The starting design is a 63-residue minibinder that rests two helices against a cutinase from Sordariomycetes, on a surface made of loops and helical segments.

Target sequence: MRFTKSSSLALLWSLGHAQDCPTGSGVGMIVARASTEAPGTGIIGAVADDVAAQVPGSTITAVDYPATLQDYQSSEGKGVAAMTQLVQNFTTSCPGAKMVLMGYSQGAQVTMDVLCGTSETGFATTSAVASDNVAAVVLMGDPSNTPNQTFNAGTAQNAGRFPRQDIMSCGAVTDRIASFCNTGDLFCDSGNSLQVHLSYVQTNGPDATSFVLSKVQGTT

Starting design: MSDFSKPTFREQFVEILRSVIRSGLAGDPTKANLPILRFAIKAFPDDPDIVRKAREKIEELER

This is the structural model for those sequences.
């Protein structure tokens, strides 16, 4: 046998082709789930499903990361790396197509760190990823929430438990972000309510979907 | 322990959550709290006191 076993690698390359691209007016949705949720899109996936139902040809990709509370900073950092790779691969593989990014809890922090660079105290710093082709961003219960921003949605008025130290690095993408944080949320509002933290898809899901549709259908 | 800038950041985040869950378990949870009780088991599977108290309360509420 003079041919190597590279056949397995070639088959993997063939099967692992470039990320699926949206068709027509569809968008590529990249979704980071909350801490402790099973692999997949988590509860915020319901928002992605609602968008896909109304924007034919859209795709949904879950960020593959640990989403653990134990070793939170390490898990979050792996989420940033994984979402960064998905965003950059989409940009390369699907020229002209738009993305929508979604994140819940730890996944919201991941998403914001990808777009703006990591600046929370105690987390390893990273640089912002290019976001010109990101049409909309939906965040729910972001532990890195910083108040008094134009993209703050919901009723909360306080910072999260790991507040971002640098908003300026977000740049123009801030016009395309809706960050839902409601009063008393344990993490995004530094409050005491875990119940509020678990409520966003029920409470704000329709508003989040409407926000995405306004950005996607207004920019086709 | 008041220095939030050191390795205790992670520990503090997790310990705030643990404290809130323990306080809720010490209260009188209702059926509206079932999602929180299930979350507590997933968040702290290695905390036998939390897991036991949350399971007992879930069983009581789902009777």
């Amino acid at each position: 046998m003079r041919f190597t076993k590279s056949s397995s690698l070639a088959l993997l390359w063939s099967l692992g082709h470039a990320q699926d691209c949206p068709t027509g007016s569809g968008v590529g949705m990249i979704v980071a789930r909350a801490s402790t949720e099973a692999p997949g899109t988590g509860i915020i996936g319901a928002v992605a499903d609602d968008v896909a139902a109304q924007v034919p040809g859209s795709t949904i990709t879950a960020v593959d990361y640990p989403a653990t509370l134990q070793d939170y900073q390490s898990s979050e950092g792996k989420g940033v790396a994984a979402m960064t790779q998905l965003v950059q691969n989409f940009t390369t593989s699907c020229p002209g197509a738009k993305m929508v990014l979604m994140g819940y809890s730890q996944g919201a922090q991941v998403t914001m760190d990808v777009l703006c660079g990591t600046s929370e105290t105690g987390f390893a710093t990273t640089s912002a990823v290019a976001s010109d082709n990101v049409a909309a961003v939906v965040l729910m219960g972001d532990p890195s929430n910083t108040p008094n921003q134009t993209f703050n949605a919901g009723t909360a008025q306080n910072a999260g438990r790991f507040p971002r130290q640098d908003i300026m690095s977000c740049g123009a993408v801030t016009d395309r972000i809706a960050s839902f944080c409601n009063t008393g949320d344990l993490f995004c509002d530094s409050g005491n309510s875990l119940q509020v933290h678990l409520s966003y898809v029920q409470t704000n899901g329709p508003d989040a979907t409407s926000f995405v549709l306004s950005k996607v259908q207004g920019t086709t | 322990m008041s220095d939030f800038s050191k390795p205790t950041f992670r520990e503090q985040f997790v310990e705030i959550l643990r404290s809130v869950i323990r306080s809720g378990l010490a209260g009188d949870p209702t059926k509206a709290n079932l999602p929180i009780l299930r979350f507590a088991i997933k968040a702290f599977p290695d905390d036998p006191d939390i897991v036991r108290k949350a399971r007992e309360k879930i069983e009581e509420l789902e009777r």

All structures and binding effects described here are inferred by computation, and none has been measured.

On binder helix 1, Phe13 sits among target Tyr72, Arg161, Phe162 and Phe187, while Leu17 meets target Leu69, Phe187 and Leu194. Along the same helix, Phe9, Ile16, Val20 and Ile21 touch target Thr121, Arg161, Leu186 and Leu194, respectively. Helix 2 places Ile36 against target Leu194 and Gln195, and Phe39 against target Leu194 and Leu198. Each trial mutates the best binder so far, called the parent sequence, and is compared with it.

Trial 1, Phe39Tyr in helix 2, is predicted to be damaging. Phenylalanine lies against target Leu194 and Leu198, whereas the variant cannot be placed reliably. The added hydroxyl may be costly to bury beside leucines, which offer it no polar partner.

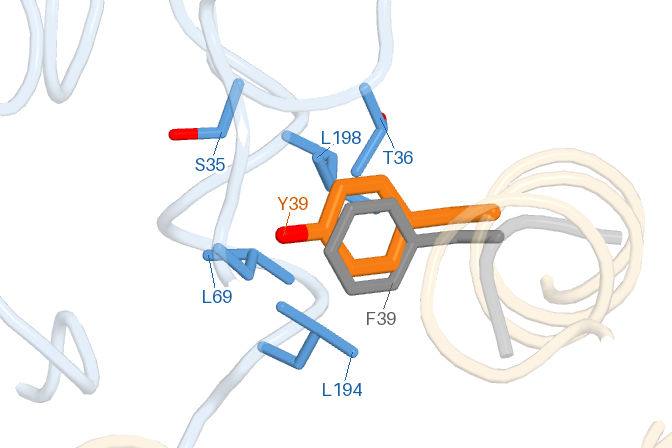
Phe39Tyr, with the old side chain in gray, the new one in orange, and target residues including Thr36, Leu194 and Leu198 in blue. Dashes in these pictures mark polar contacts in a single prediction; only those that persist from model to model count as bonds in the text.

In trial 2, Leu17Thr in helix 1 scores above the parent sequence. Threonine keeps target Leu69 and Phe187 but gives up Leu194. Elsewhere, binder Ala43 gains a backbone hydrogen bond to target Gln70, and binder Phe44 reaches target Leu69. A shorter side chain may let the end of helix 2 settle closer. The mutation is carried forward.

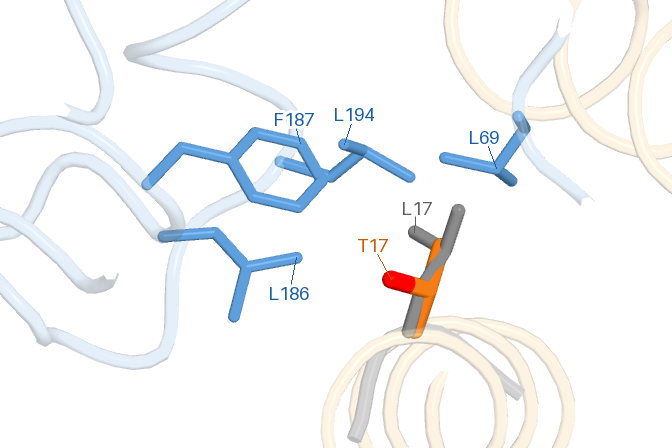
Leu17Thr beside target Leu69, Leu186, Phe187 and Leu194.

Trial 3 pairs Arg10Phe in helix 1 with Ala32Glu in helix 2 and is predicted to be strongly advantageous. Arginine's hydrogen bond to target Gln73 gives way to a ring nestled against target Gln73, Gly122, Phe123 and Phe162. Binder residue 32 only grazes target Gln195 in either form. Aromatic packing is the likelier explanation, but neither mutation is tested alone. Both enter the parent sequence.

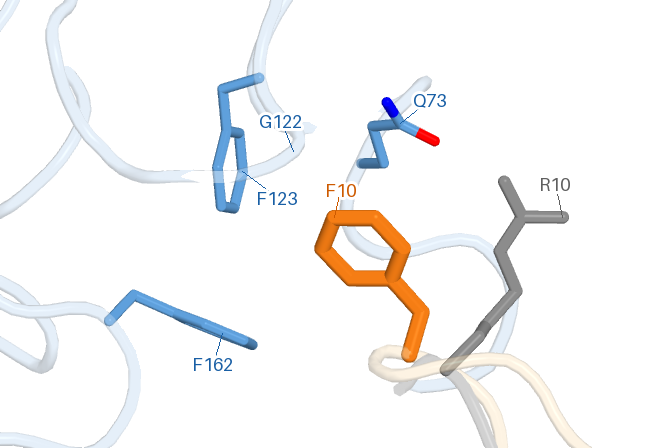
Arg10Phe with target Gln73, Gly122, Phe123 and Phe162.

Trial 4 combines Lys42Ile in helix 2 with Phe44Arg in the following loop, and scores far below the parent sequence. Lys42 ordinarily leans on target Thr36, and Phe44 on target Leu69 and Gln70. The variant has no dependable binding geometry. A charge beside target Leu69 could be unfavorable, although the two effects cannot be separated.

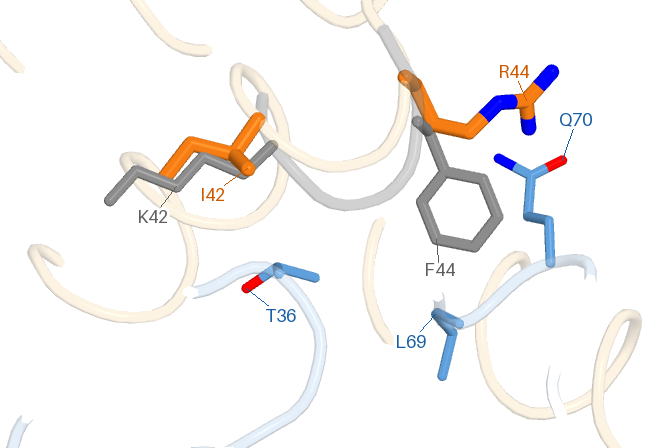
Lys42Ile and Phe44Arg, overlaid on the parent pose near target Thr36, Leu69 and Gln70.

Phe13Trp in helix 1, trial 5, is predicted to destabilize the complex greatly. Both rings touch target Leu69, Tyr72, Arg161, Phe162 and Phe187, so the contacts do not explain the loss. The larger indole may fit this space only with strain.

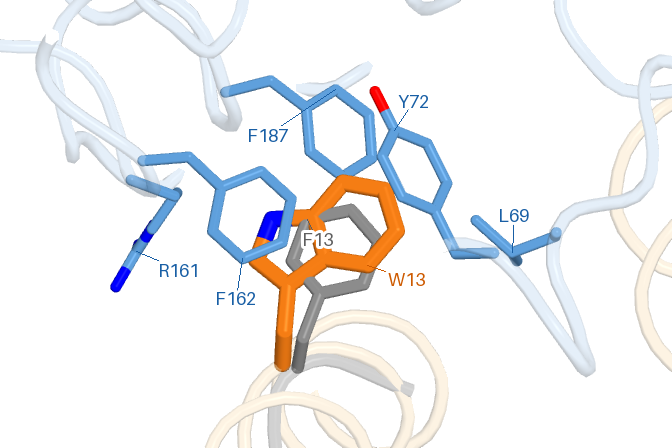
Phe13Trp among target Leu69, Tyr72, Arg161, Phe162 and Phe187.

Trial 6 introduces Thr17Glu, which is predicted to be severely damaging. Threonine sits against target Leu69 and Phe187, and with glutamate no convincing complex forms in the model. The longer, charged side chain would probably have to shed water in a nonpolar setting.

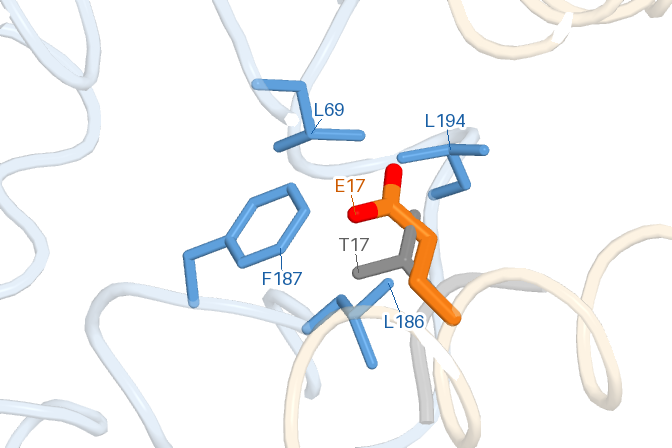
Thr17Glu, overlaid on the parent pose with target Leu69, Leu186, Phe187 and Leu194.

In trial 7, Phe13Met scores below the parent sequence. Methionine retains the ring's partners except target Arg161. Binder Thr17 also trades target Leu69 and Phe187 for Leu186, with which binder Val20 loses contact. In this background, a flexible chain seems to seat helix 1 less well than a flat ring.

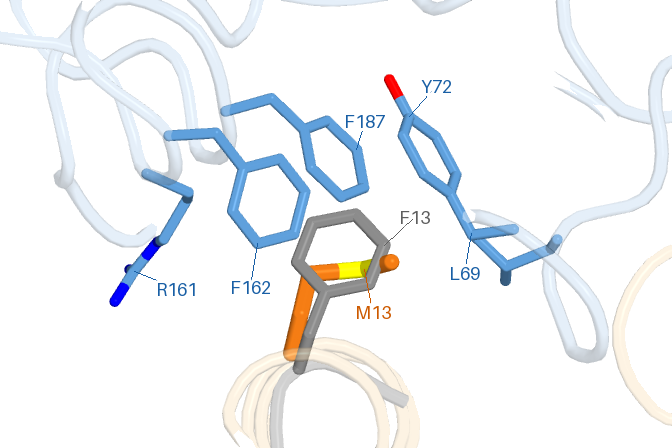
Phe13Met with target Leu69, Tyr72, Arg161, Phe162 and Phe187.

Trial 8, Ile21Lys in helix 1 with Pro45Gln in the loop after helix 2, is predicted to be highly damaging. In the parent sequence, Ile21 covers target Leu194 and Pro45 just brushes target Gln70. The variant's placement is uncertain. Either a charge at a hydrophobic contact or the loss of proline's rigidity could be responsible.

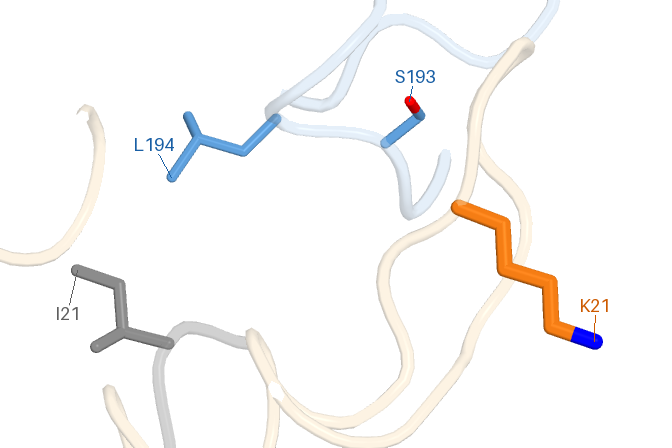
Ile21Lys, overlaid on the parent pose beside target Ser193 and Leu194.

With Phe44Ser, trial 9 scores far below the parent sequence. The loop phenylalanine rests on target Leu69 and Gln70, while the small, polar serine makes no lasting contact. Binder Phe39 picks up target Leu198, apparently too little to compensate. This single mutation suggests that losing the ring could also account for much of trial 4.

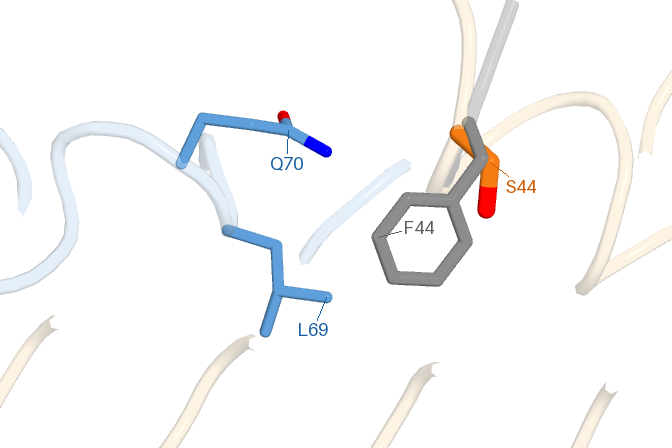
Phe44Ser next to target Leu69 and Gln70.

Trial 10 makes Ile36Val in helix 2 and is predicted to stabilize the complex. Valine, one carbon smaller, still meets target Leu194 and Gln195. Binder Phe39 gains target Leu198, while binder Thr17 loses target Leu69. Trimming the side chain may let helix 2 fit more snugly while staying hydrophobic. Val36 joins the parent sequence.

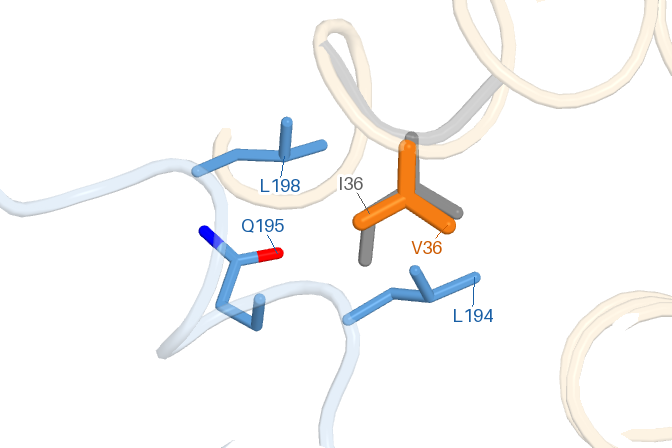
Ile36Val with target Leu194, Gln195 and Leu198.

Ile16Met and Arg18Ser, both in helix 1, are predicted to be tolerated in trial 11, with no clear change. Methionine keeps isoleucine's contact with target Arg161 and adds target Leu186, while neither residue at binder position 18 engages the target steadily. The extra contact brings no evident net benefit, and the pair is not kept.

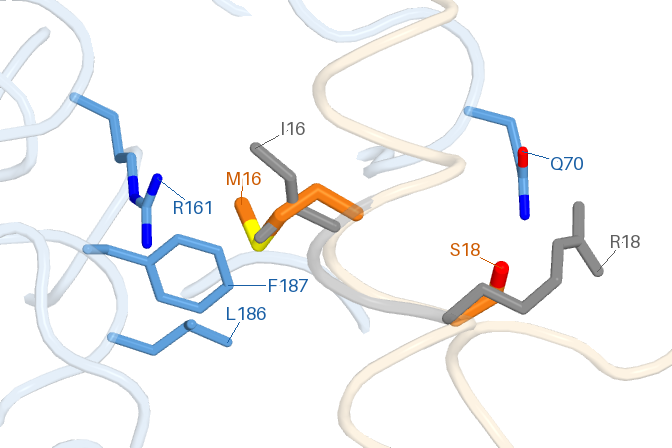
Ile16Met and Arg18Ser with target Gln70, Arg161, Leu186 and Phe187.

In trial 12, Phe13Gly is predicted to destabilize the complex severely. All of the ring's packing around target Tyr72, Phe162 and Phe187 disappears. Binder Val20 also lets go of target Leu186, and binder Phe44 of target Leu69. Glycine probably leaves a cavity and may loosen the helix as well.

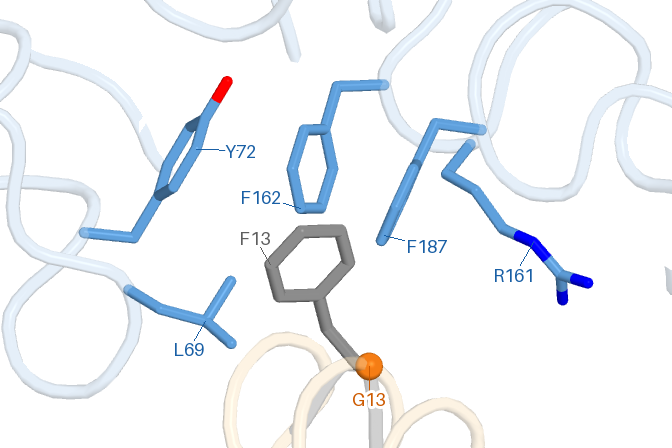
Phe13Gly amid target Leu69, Tyr72, Arg161, Phe162 and Phe187.

Trial 13, Asp3Leu in the N-terminal loop, scores about level with the parent sequence. Neither side chain has a persistent target partner, so the added hydrophobic surface presumably has nothing to cover. Asp3 stays.

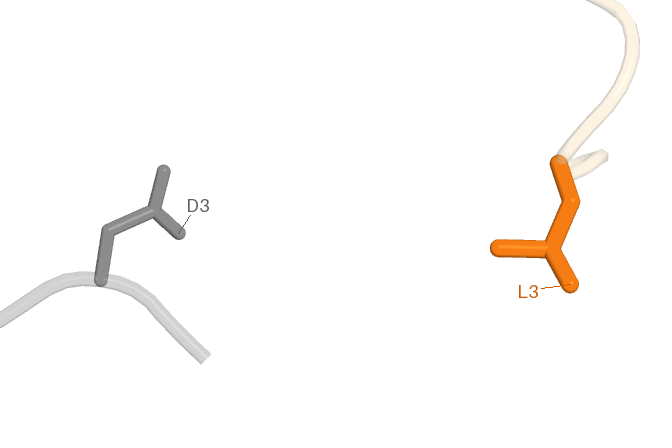
Asp3Leu, with the parent binder overlaid on the new pose and no target residue near enough to draw.

Trial 14 repeats Phe13Met, now alongside binder Val36, and the mutation is predicted to be tolerated, with little change. Methionine again misses target Arg161, and binder Val20 again loses target Leu186, but binder Val14 gains target Leu69. The contrast with trial 7 suggests that a mutation's cost depends on packing elsewhere. The parent sequence retains Phe13.

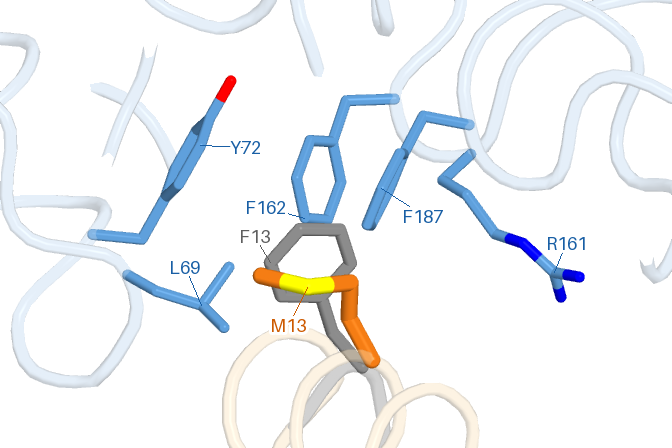
Phe13Met beside target Leu69, Tyr72, Arg161, Phe162 and Phe187.

Ile16Val, in trial 15, is predicted to be roughly neutral. Isoleucine lies against target Arg161, whereas valine only skims target Arg161 and Leu186. Binder Thr17 regains target Leu69. Close packing at binder position 16 appears dispensable, and the parent sequence is unchanged.

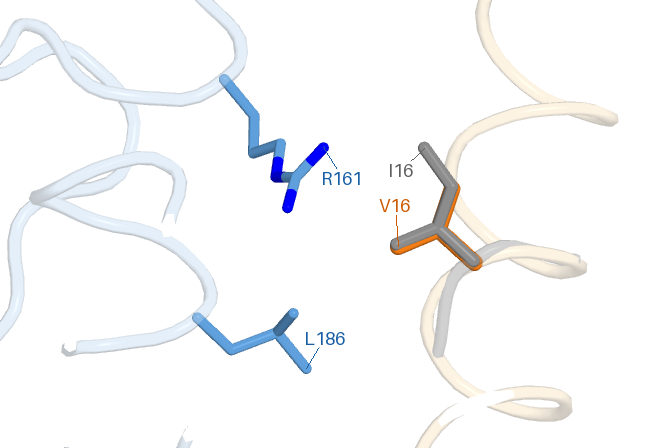
Ile16Val near target Arg161 and Leu186.

Trial 16, Ile21Met, scores far below the parent sequence. Isoleucine's packing against target Leu194 dwindles to a glancing touch. Both side chains are hydrophobic, so the compact, branched shape is probably what matters here.

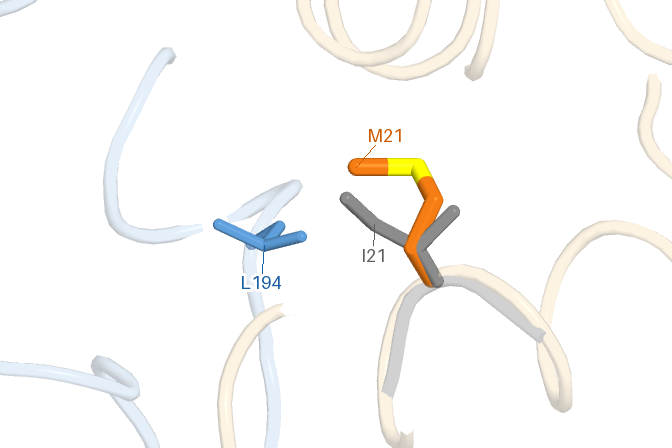
Ile21Met beside target Leu194.

In trial 17, Thr17Ile together with Ala43His at the end of helix 2 is predicted to be very damaging. Thr17 normally contacts target Phe187, and Ala43 makes a backbone hydrogen bond to target Gln70. No trustworthy arrangement emerges for the variant. Added bulk at either site could disturb the fit, but neither mutation can be blamed alone.

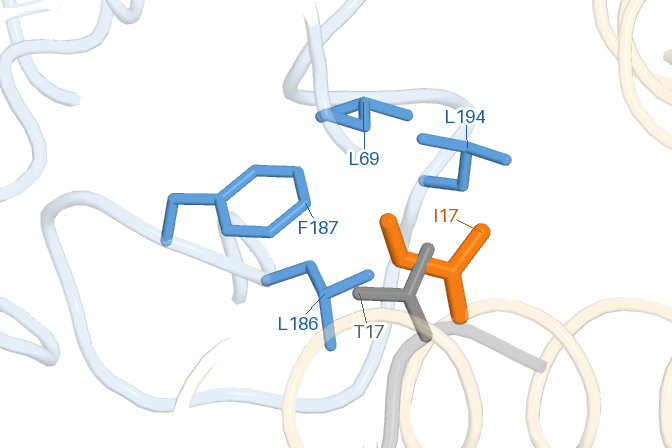
Thr17Ile with target Leu69, Leu186, Phe187 and Leu194.

Trial 18 introduces Thr17Trp and is predicted to destabilize the complex sharply. Threonine fits against target Phe187, while the tryptophan variant finds no well-defined position. Crowding is a plausible cause, consistent with threonine scoring above leucine.

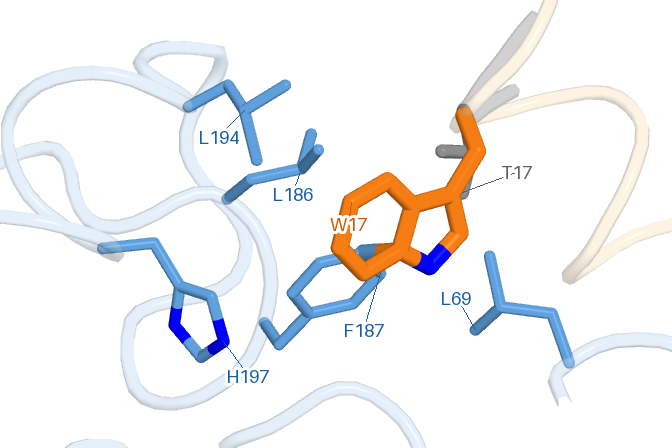
Thr17Trp with target Leu69, Leu186, Phe187, Leu194 and His197.

The best design overall comes from trial 10 and carries Arg10Phe, Leu17Thr, Ala32Glu and Ile36Val. It scores far above the starting design, and its interface is predicted with confidence.

Final design: MSDFSKPTFFEQFVEITRSVIRSGLAGDPTKENLPVLRFAIKAFPDDPDIVRKAREKIEELER

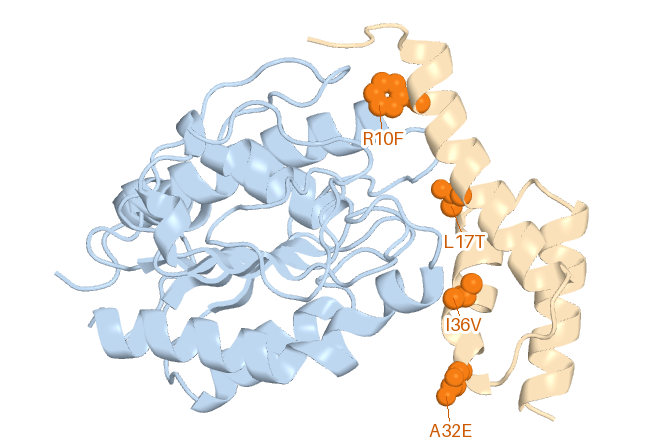
The whole final complex, with the target in pale blue, the binder in pale orange and the side chains that differ from the start as orange spheres.

Against this target, the predictions favor a mostly hydrophobic face with closely matched side-chain sizes. On binder helix 1, Phe13 fills the site around target Tyr72, Arg161, Phe162 and Phe187, with methionine an equal substitute in only one background. Binder Phe10, favored jointly with Glu32, extends the aromatic packing to target Phe123. Small, uncharged threonine does best at binder position 17, and branched isoleucine at position 21, which joins Val20 against target Leu194.

On helix 2, the predictions favor compact Val36 and nonpolar Phe39 over the patch formed by target Leu194, Gln195 and Leu198. Hydrogen bonds supplement this packing: binder Glu32 and Ala43 make backbone bonds with target Gln195 and Gln70, respectively, and binder Asn33 also bonds to target Gln195. In the binder's following loop, the Phe44 ring covers target Leu69 and Gln70. Binder positions 3, 16 and 18 accept the changes tried.

The predictions argue against tryptophan or glycine at binder position 13, glutamate or tryptophan at 17, methionine at 21, tyrosine at 39 and serine at 44. Positive charges at 21 and 44 also look unfavorable, though each is tested only alongside another mutation.